# Tuning a nanobody against the mitomycin resistance protein

Target, the mitomycin resistance protein: MHPSKVDRHHLLRLTDLPNVGPACEKDLRLIGIRVPAHLHGRDPYDMYAQLCLRTGVVHDHCVIDVFLSIVRFMQGETPRPWWEFSKERKAALAKDAPLTLR

Starting nanobody (numbered sequentially, not by an antibody scheme): QLQLVETGGGLVKPGGSLRLSCVVSGFTINDYVMAWVRQAPGKELEWVSSILAFLKKAYYEDSVKGRFTISTDNAKNTLYLQMSSLKPEDTAVYYCARGGLTPGEGLGAIDHWGQGTQVTVSS

The predicted pose of the binder on its target:
Amino acid sequence: MHPSKVDRHHLLRLTDLPNVGPACEKDLRLIGIRVPAHLHGRDPYDMYAQLCLRTGVVHDHCVIDVFLSIVRFMQGETPRPWWEFSKERKAALAKDAPLTLR
Amino acid sequence: QLQLVETGGGLVKPGGSLRLSCVVSGFTINDYVMAWVRQAPGKELEWVSSILAFLKKAYYEDSVKGRFTISTDNAKNTLYLQMSSLKPEDTAVYYCARGGLTPGEGLGAIDHWGQGTQVTVSS
């Protein structure tokens, strides 16, 4: 859903989340996220790595930005376009510390 | 035309070490999940290790954790498995593979694999 249309009081489906369309909904379901409430306590970088592991391919890095946007929204932040997270993601991935997957 | 070519197998004594290599052509290993799988005589294929090189993330089957290390050299488009503290139960044909990991099954969508290299651990 476009971030400007998101209603925090009407979160019934994954596609009610900011930046989440049908393709992103499929990706979220593949990694075990079926409803918005399942995003609580999730790490966007771990979510991306699990998606890559389940599909066997490296996905577009902007998928990380979408995952950042929805996790932050569920933590109480205002809904924002995914591209506002790209700078943060690039900085995080430039560090030498490996990402942890569980 | 995809090719995965494994080398580096051999006969070693228990406690010994080997490094397996897999030279890949026809695709870039950094764009995929790469894996090592093995098959002991008369046994099913068993997932050993996977790597997501872009994120520098590696995954291991429980029985090889701390003994085996998966790695890549992207400039050579080559996958490695460093095996140490080898045990007789590690005796198998080892295959380089491309594909995902299915939770609980270990052998997700493997779509390509090589001819394998024999590792024999024996006194």
């Amino acid at each position: 859903m476009h971030p400007s249309k998101v209603d925090r009081h009407h979160l019934l489906r994954l596609t009610d989340l900011p930046n989440v369309g049908p393709a992103c909904e499929k990706d979220l379901r593949l990694i075990g996220i079926r409803v918005p409430a399942h995003l609580h306590g999730r790490d966007p970088y771990d979510m991306y790595a699990q998606l890559c592991l389940r599909t066997g391919v490296v996905h577009d890095h902007c998928v990380i930005d979408v995952f950042l946007s929805i996790v932050r929204f569920m933590q109480g932040e205002t809904p924002r376009p995914w591209w506002e997270f790209s700078k943060e993601r690039k900085a995080a991935l430039a560090k030498d510390a490996p990402l942890t997957l569980r | 035309q995809l090719q995965l070519v494994e080398t580096g197998g051999g006969l070693v004594k228990p406690g010994g070490s080997l490094r397996l290599s897999c030279v890949v052509s026809g695709f870039t290993i950094n764009d995929y999940v790469m894996a090592w799988v093995r098959q002991a005589p008369g046994k099913e294929l068993e997932w050993v290790s996977s790597i997501l090189a872009f994120l520098k993330k590696a995954y291991y089957e429980d029985s090889v954790k701390g003994r085996f290390t998966i790695s890549t050299d992207n400039a050579k488009n080559t996958l490695y498995l460093q095996m140490s503290s080898l045990k007789p139960e590690d005796t198998a044909v080892y295959y380089c593979a491309r594909g995902g990991l299915t939770p609980g099954e270990g052998l997700g969508a493997i779509d390509h694999w090589g001819q394998g290299t024999q590792v024999t651990v024996s006194s």

Every structure and outcome here comes from computational prediction rather than measurement.

## 1. V33K/F54R

The starting nanobody has no reliable pose, so its contacts are unknown. Its hydrophobic Val33 (CDR1) and Phe54 (CDR2) become positively charged. Does V33K/F54R compromise recognition of the target?

Result: Yes, predicted recognition suffers. The mutant also lacks a reliable pose, leaving the cause open.

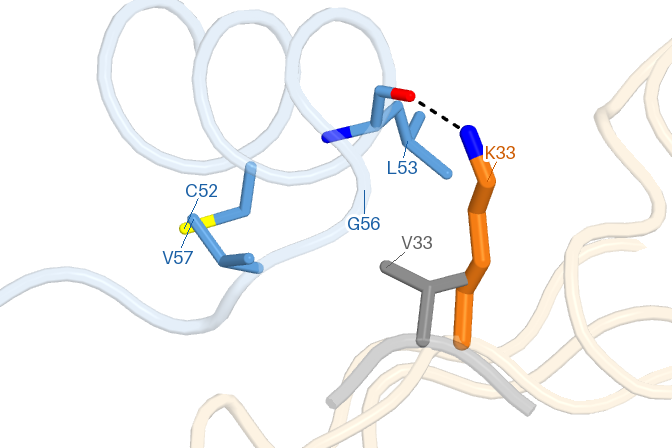
V33K beside target Cys52, Leu53 and Val57, with the old side chain gray, the new one orange and target residues blue. Each close-up shows one of several predicted models, with close polar atoms joined by dashes; the description keeps to bonds found in a majority of the models.

## 2. D31N/L55E/P103L

Binder Asp31 (CDR1) loses its charge, Leu55 (CDR2) gains one, and Pro103 (CDR3) loses its ring. How would binding shift with D31N/L55E/P103L?

Result: It is predicted to weaken. No trustworthy contacts emerge to explain why.

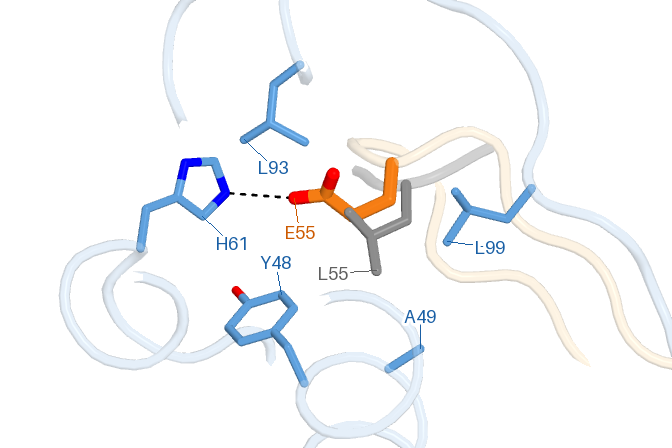
L55E near target Tyr48, Ala49 and His61.

## 3. D31L/G99L/P103L

Leucine replaces binder Asp31 in CDR1, and Gly99 and Pro103 in CDR3. Is this likely to harm binding?

Result: Yes, harm is predicted. The pose remains uncertain, and the starting design stays the parent sequence.

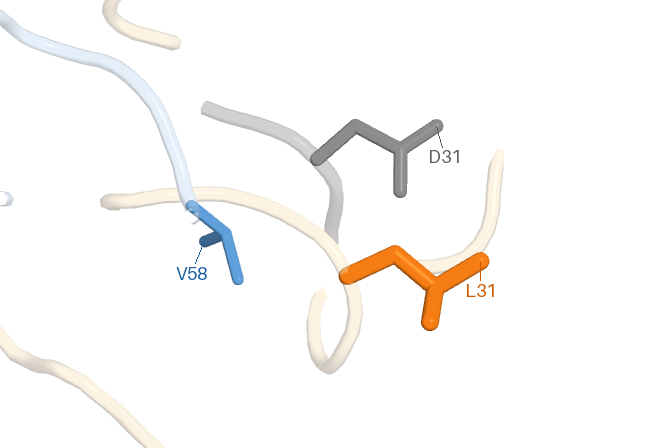
D31L near target Val58.

## 4. K57R/A109N

Binder Lys57 (CDR2) becomes another positive residue, while Ala109 (CDR3) gains an amide. Is K57R/A109N expected to increase affinity?

Result: Yes, an increase is expected, and this becomes the parent sequence. A credible pose appears, with binder Arg57 forming salt bridges to target Asp43 and Asp46 and lying against Tyr45 and Ala49. Binder Asn109 hydrogen-bonds to the backbone of target Arg54. Arginine's broad guanidinium group plausibly suits the paired carboxylates, though either mutation could be responsible.

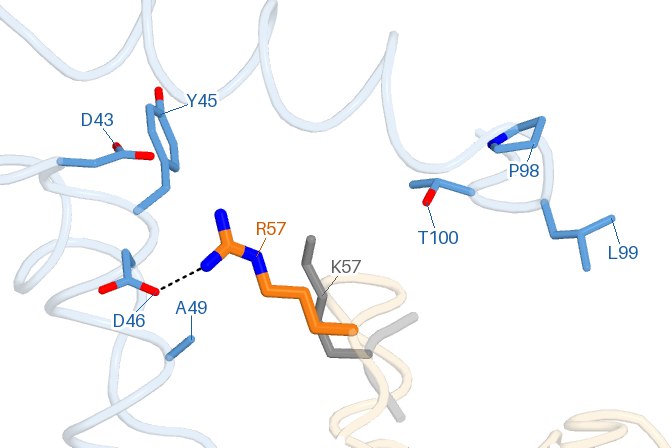
K57R near target Asp43, Tyr45 and Asp46.

## 5. T102Y

Binder Thr102 (CDR3) only grazes target Arg54. What is the expected affinity change for T102Y?

Result: None to speak of is predicted, so the parent sequence stays. The tyrosine rests on target Leu53, while binder Arg57 gains contact with target Leu101 but loses its Asp43 bridge. These changes may cancel.

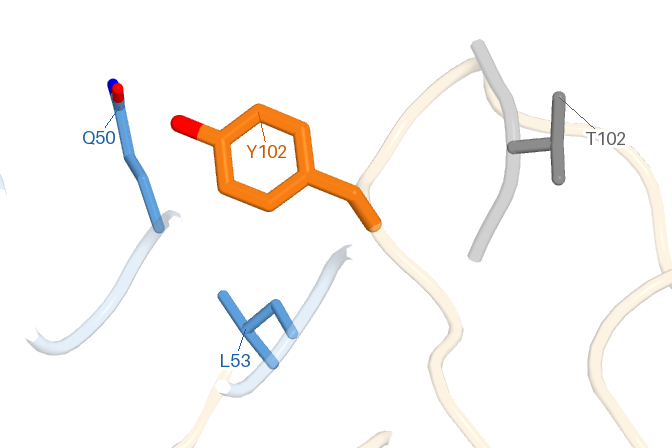
T102Y near target Gln50 and Leu53, with the old binder overlaid on the new pose.

## 6. D31I/L52I/K56Y

Binder Asp31 shares a backbone hydrogen bond with target Val58. In CDR2, Leu52 meets target Ala49 and Cys52, and Lys56 lies along target Asp96 to Pro98. Does D31I/L52I/K56Y compromise recognition?

Result: Yes, modelled recognition declines, and the pose becomes unreliable. Altered branching or aromatic bulk may disturb the fit of CDR2, but no mutation can be singled out.

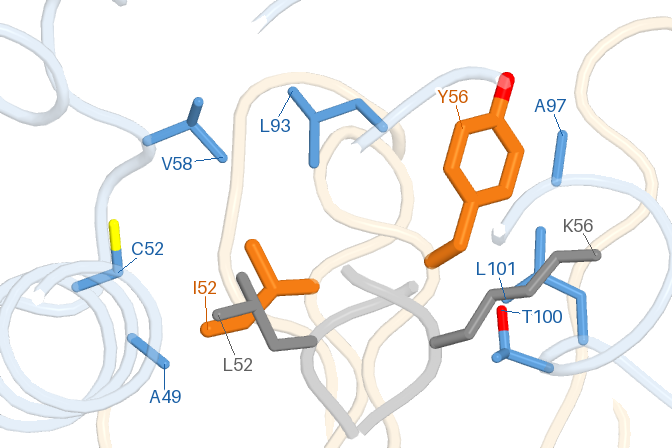
K56Y and L52I near target Ala49, Cys52 and Ala97.

## 7. V33I/G108M

Binder Val33 touches target Leu53 and shares a backbone hydrogen bond with target Gly56. Gly108 (CDR3) has no lasting partner. How would binding shift with V33I/G108M?

Result: It is predicted to stay about level, and neither mutation is kept. Binder Ile33 reaches additionally to target Cys52 and Val57, while the methionine finds no steady contact. Losses elsewhere, including binder Arg57's bridge to target Asp46, may offset the wider packing.

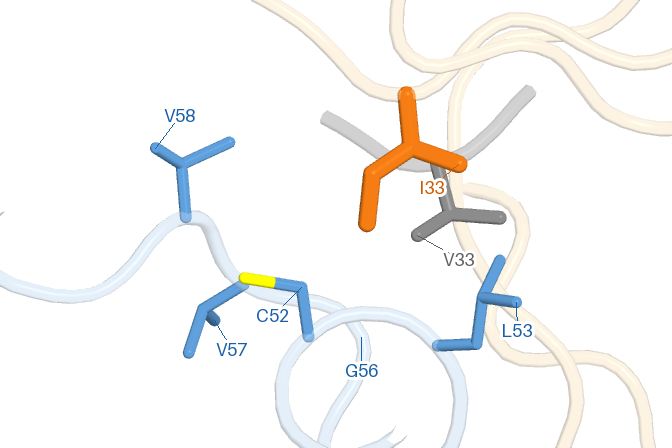
V33I near target Cys52, Gly56 and Val57.

## 8. V33I/T102Y/L107E

Binder Val33 sits against target Leu53 and Gly56, Thr102 brushes target Arg54, and Leu107 (CDR3) makes no consistent contact. Is V33I/T102Y/L107E likely to harm binding?

Result: No, a benefit is predicted, and all three carry forward. Binder Ile33 meets target Cys52, Gly56 and Val57, and binder Tyr59 gains a hydrogen bond to target Asp46, although the salt bridge to that aspartate is lost. Neither new CDR3 residue steadily touches the target. Mutant 7 shows similar changes without benefit, so contacts do not readily explain the gain.

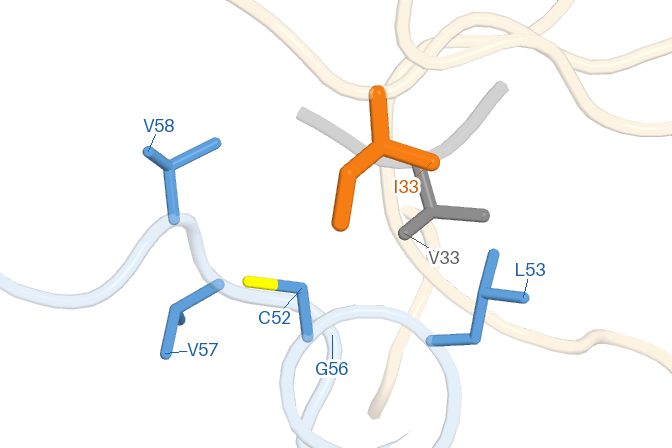
V33I beside target Cys52, Gly56 and Val57.

## 9. S50F/K56N/R57K

In CDR2, Ser50 skims target Leu53, Lys56 hydrogen-bonds to the target backbone at Leu93 and Ala94, and Arg57 pairs with target Asp43. Is S50F/K56N/R57K expected to increase affinity?

Result: No; a large decrease is expected, with no dependable pose. The phenylalanine may crowd the interface, or the other mutations may break its polar links.

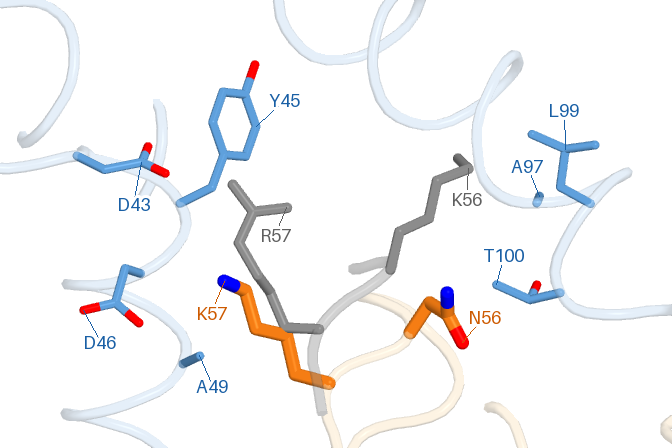
K56N and R57K near target Asp43, Asp46 and Ala97.

## 10. K56G/R57K/E105D

Binder Lys56 and Arg57 hold the contacts just described, while Glu105 (CDR3) has no stable partner. What is the expected affinity change for K56G/R57K/E105D?

Result: A large predicted decrease, again without a reliable pose. Both this mutant and the previous one replace binder Lys56 and Arg57, suggesting that at least one matters.

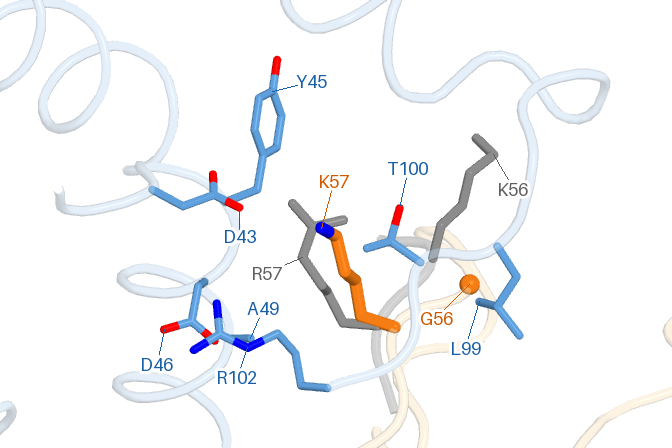
R57K and K56G near target Asp43, Asp46 and Thr100, with the mutant overlaid on the earlier pose.

## 11. Y59F/G100R/L101D

Binder Tyr59 (CDR2) hydrogen-bonds to target Asp46. In CDR3, Gly100 lightly touches target Leu53 and Gly56, and Leu101 leans on target Leu53, sharing a backbone hydrogen bond. Does Y59F/G100R/L101D compromise recognition?

Result: Yes, predicted recognition falls sharply, and no convincing pose remains. Removing the hydroxyl or placing charges beside a hydrophobic leucine could each be costly.

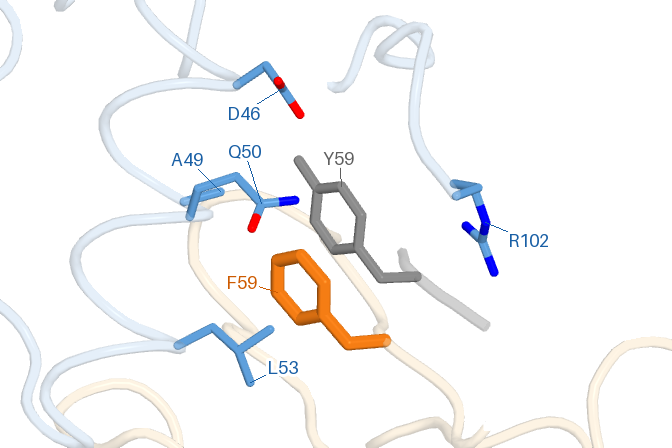
Y59F near target Asp46, Ala49 and Leu53.

## 12. L101W

Binder Leu101 engages target Leu53 through both packing and a backbone hydrogen bond. How would binding shift if the binder took on L101W?

Result: It is predicted to strengthen, and L101W joins the parent sequence. Tryptophan keeps the backbone bond, and binder Asn109 regains its bond to the backbone of target Arg54. The ring shows no new packing, so it may help indirectly by settling CDR3.

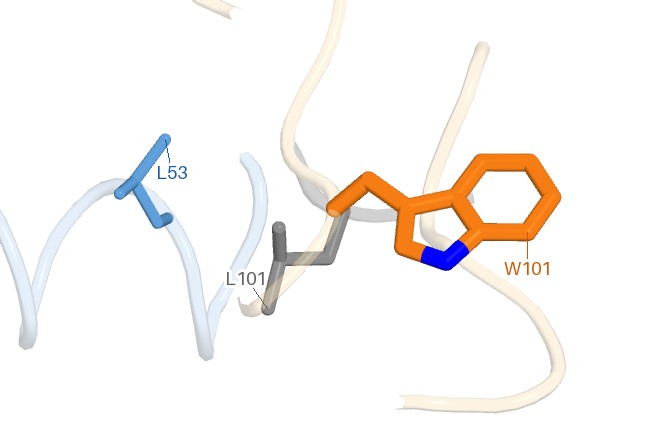
L101W near target Leu53.

## 13. Y32N/E105D

Binder Tyr32 (CDR1) just reaches target Val58, and binder Glu105 now forms a salt bridge with target Arg54. Is Y32N/E105D likely to harm binding?

Result: No, it is predicted to help, and both mutations are kept. Both contacts persist, while binder Lys56 gains packing against target Leu93, and binder Asn109 against target Thr55. The smaller side chains may allow a closer fit, though their effects cannot be separated.

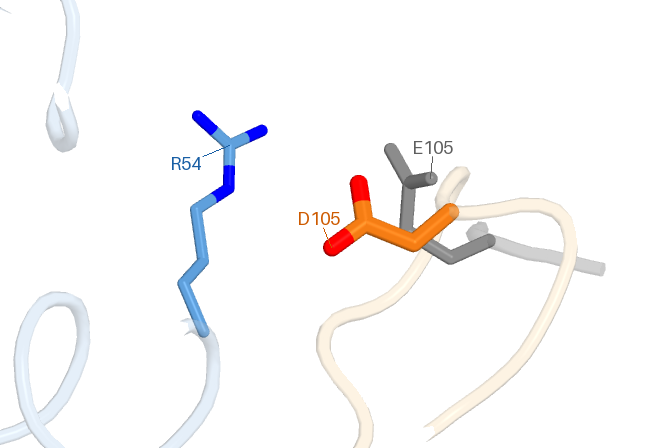
E105D near target Arg54.

## 14. R57Y

Binder Arg57 now bridges to both target Asp43 and Asp46. Is R57Y expected to increase affinity?

Result: No; a steep decrease is expected. Tyrosine hydrogen-bonds to target Asp46 and contacts Ala49 and Thr100, but both salt bridges vanish. A neutral hydroxyl apparently cannot replace arginine at this acidic patch.

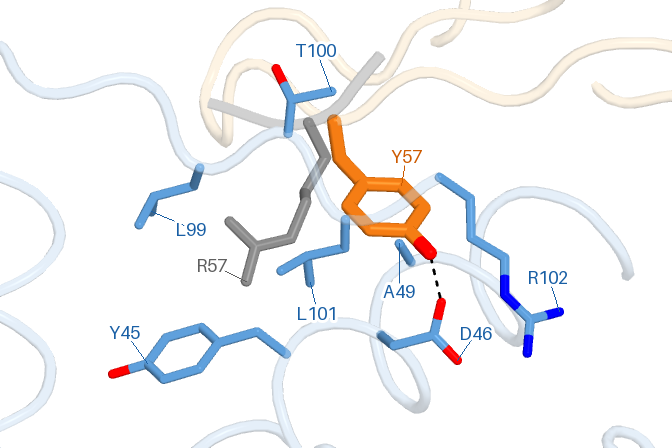
R57Y near target Asp46, Ala49 and Thr100.

## 15. F54I/R57L

Binder Phe54 nestles among target Tyr48, Val58 and His61, while binder Arg57 holds the two aspartates. What is the expected affinity change for F54I/R57L?

Result: A large predicted decrease. The isoleucine retains only target His61, and the leucine makes glancing contacts with no salt bridges. Losing arginine could suffice, as in mutant 14, so the cost of losing the ring is uncertain.

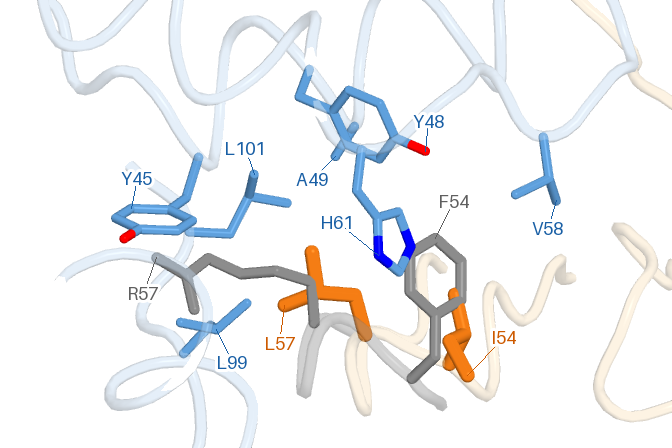
R57L and F54I near target Tyr48, Ala49 and His61.

## 16. I33V/W101F/N109V

Binder Ile33 covers target Cys52 and Gly56 to Val58. Binder Trp101 and Asn109 hydrogen-bond to the target backbone at Leu53 and Arg54, respectively. Does I33V/W101F/N109V compromise recognition?

Result: Yes, predicted recognition is severely compromised. Both hydrogen bonds disappear, binder Val33 misses target Val58, and binder Arg57 loses its bridge to target Asp46. Several losses probably add up.

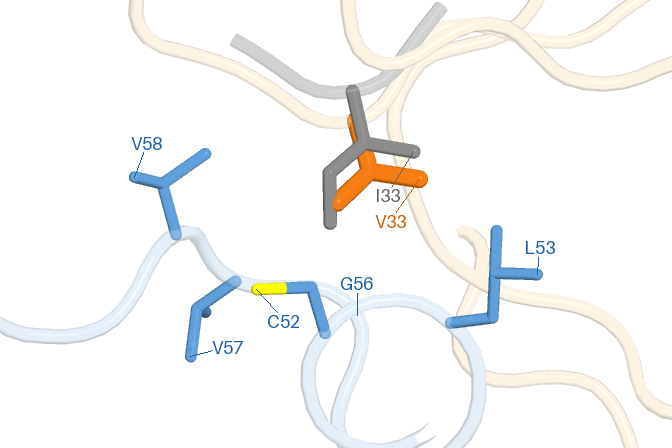
I33V near target Cys52, Val57 and Val58.

## What this target wants from a binder

The best design is mutant 13, carrying Y32N/V33I/K57R/L101W/T102Y/E105D/L107E/A109N. Its predicted binding is far better than the starting design's, with moderate confidence in the interface.

Final sequence: QLQLVETGGGLVKPGGSLRLSCVVSGFTINDNIMAWVRQAPGKELEWVSSILAFLKRAYYEDSVKGRFTISTDNAKNTLYLQMSSLKPEDTAVYYCARGGWYPGDGEGNIDHWGQGTQVTVSS

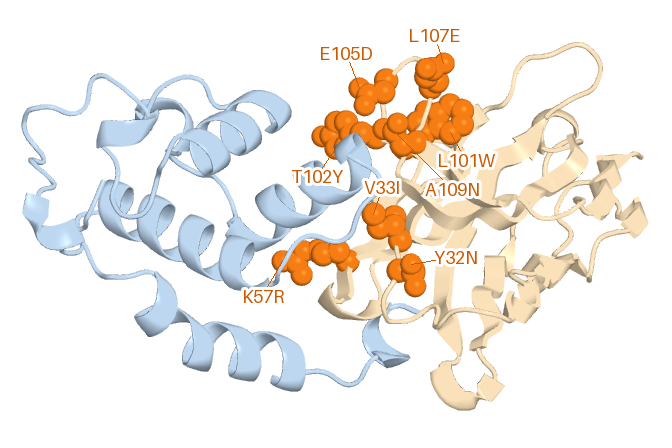
The final complex, with the target pale blue, the binder pale orange and side chains that differ from the start as orange spheres.

The predictions most clearly favor arginine at binder position 57, facing target Asp43 and Asp46. Nearby, the favored design lays binder Leu52, Phe54, Leu55 and Tyr59 along the target helix from Tyr45 to Leu53, with Tyr59 adding a hydrogen bond. Binder Ile33 covers the adjoining loop, and binder Lys56 reaches target Leu93.

In CDR3, the predictions favor tryptophan over leucine at 101. The best design also surrounds target Arg54 with a ring at binder position 102, a short acid at 105 and an amide at 109, though these appear beneficial only as parts of combined mutants.

The predictions disfavor neutral replacements for binder Arg57, and even lysine there appears only in poorer designs. Combined mutants also caution against replacing binder Lys56, putting charges at binder positions 100 and 101, or giving up the hydrogen bonds between CDR3 and the target backbone.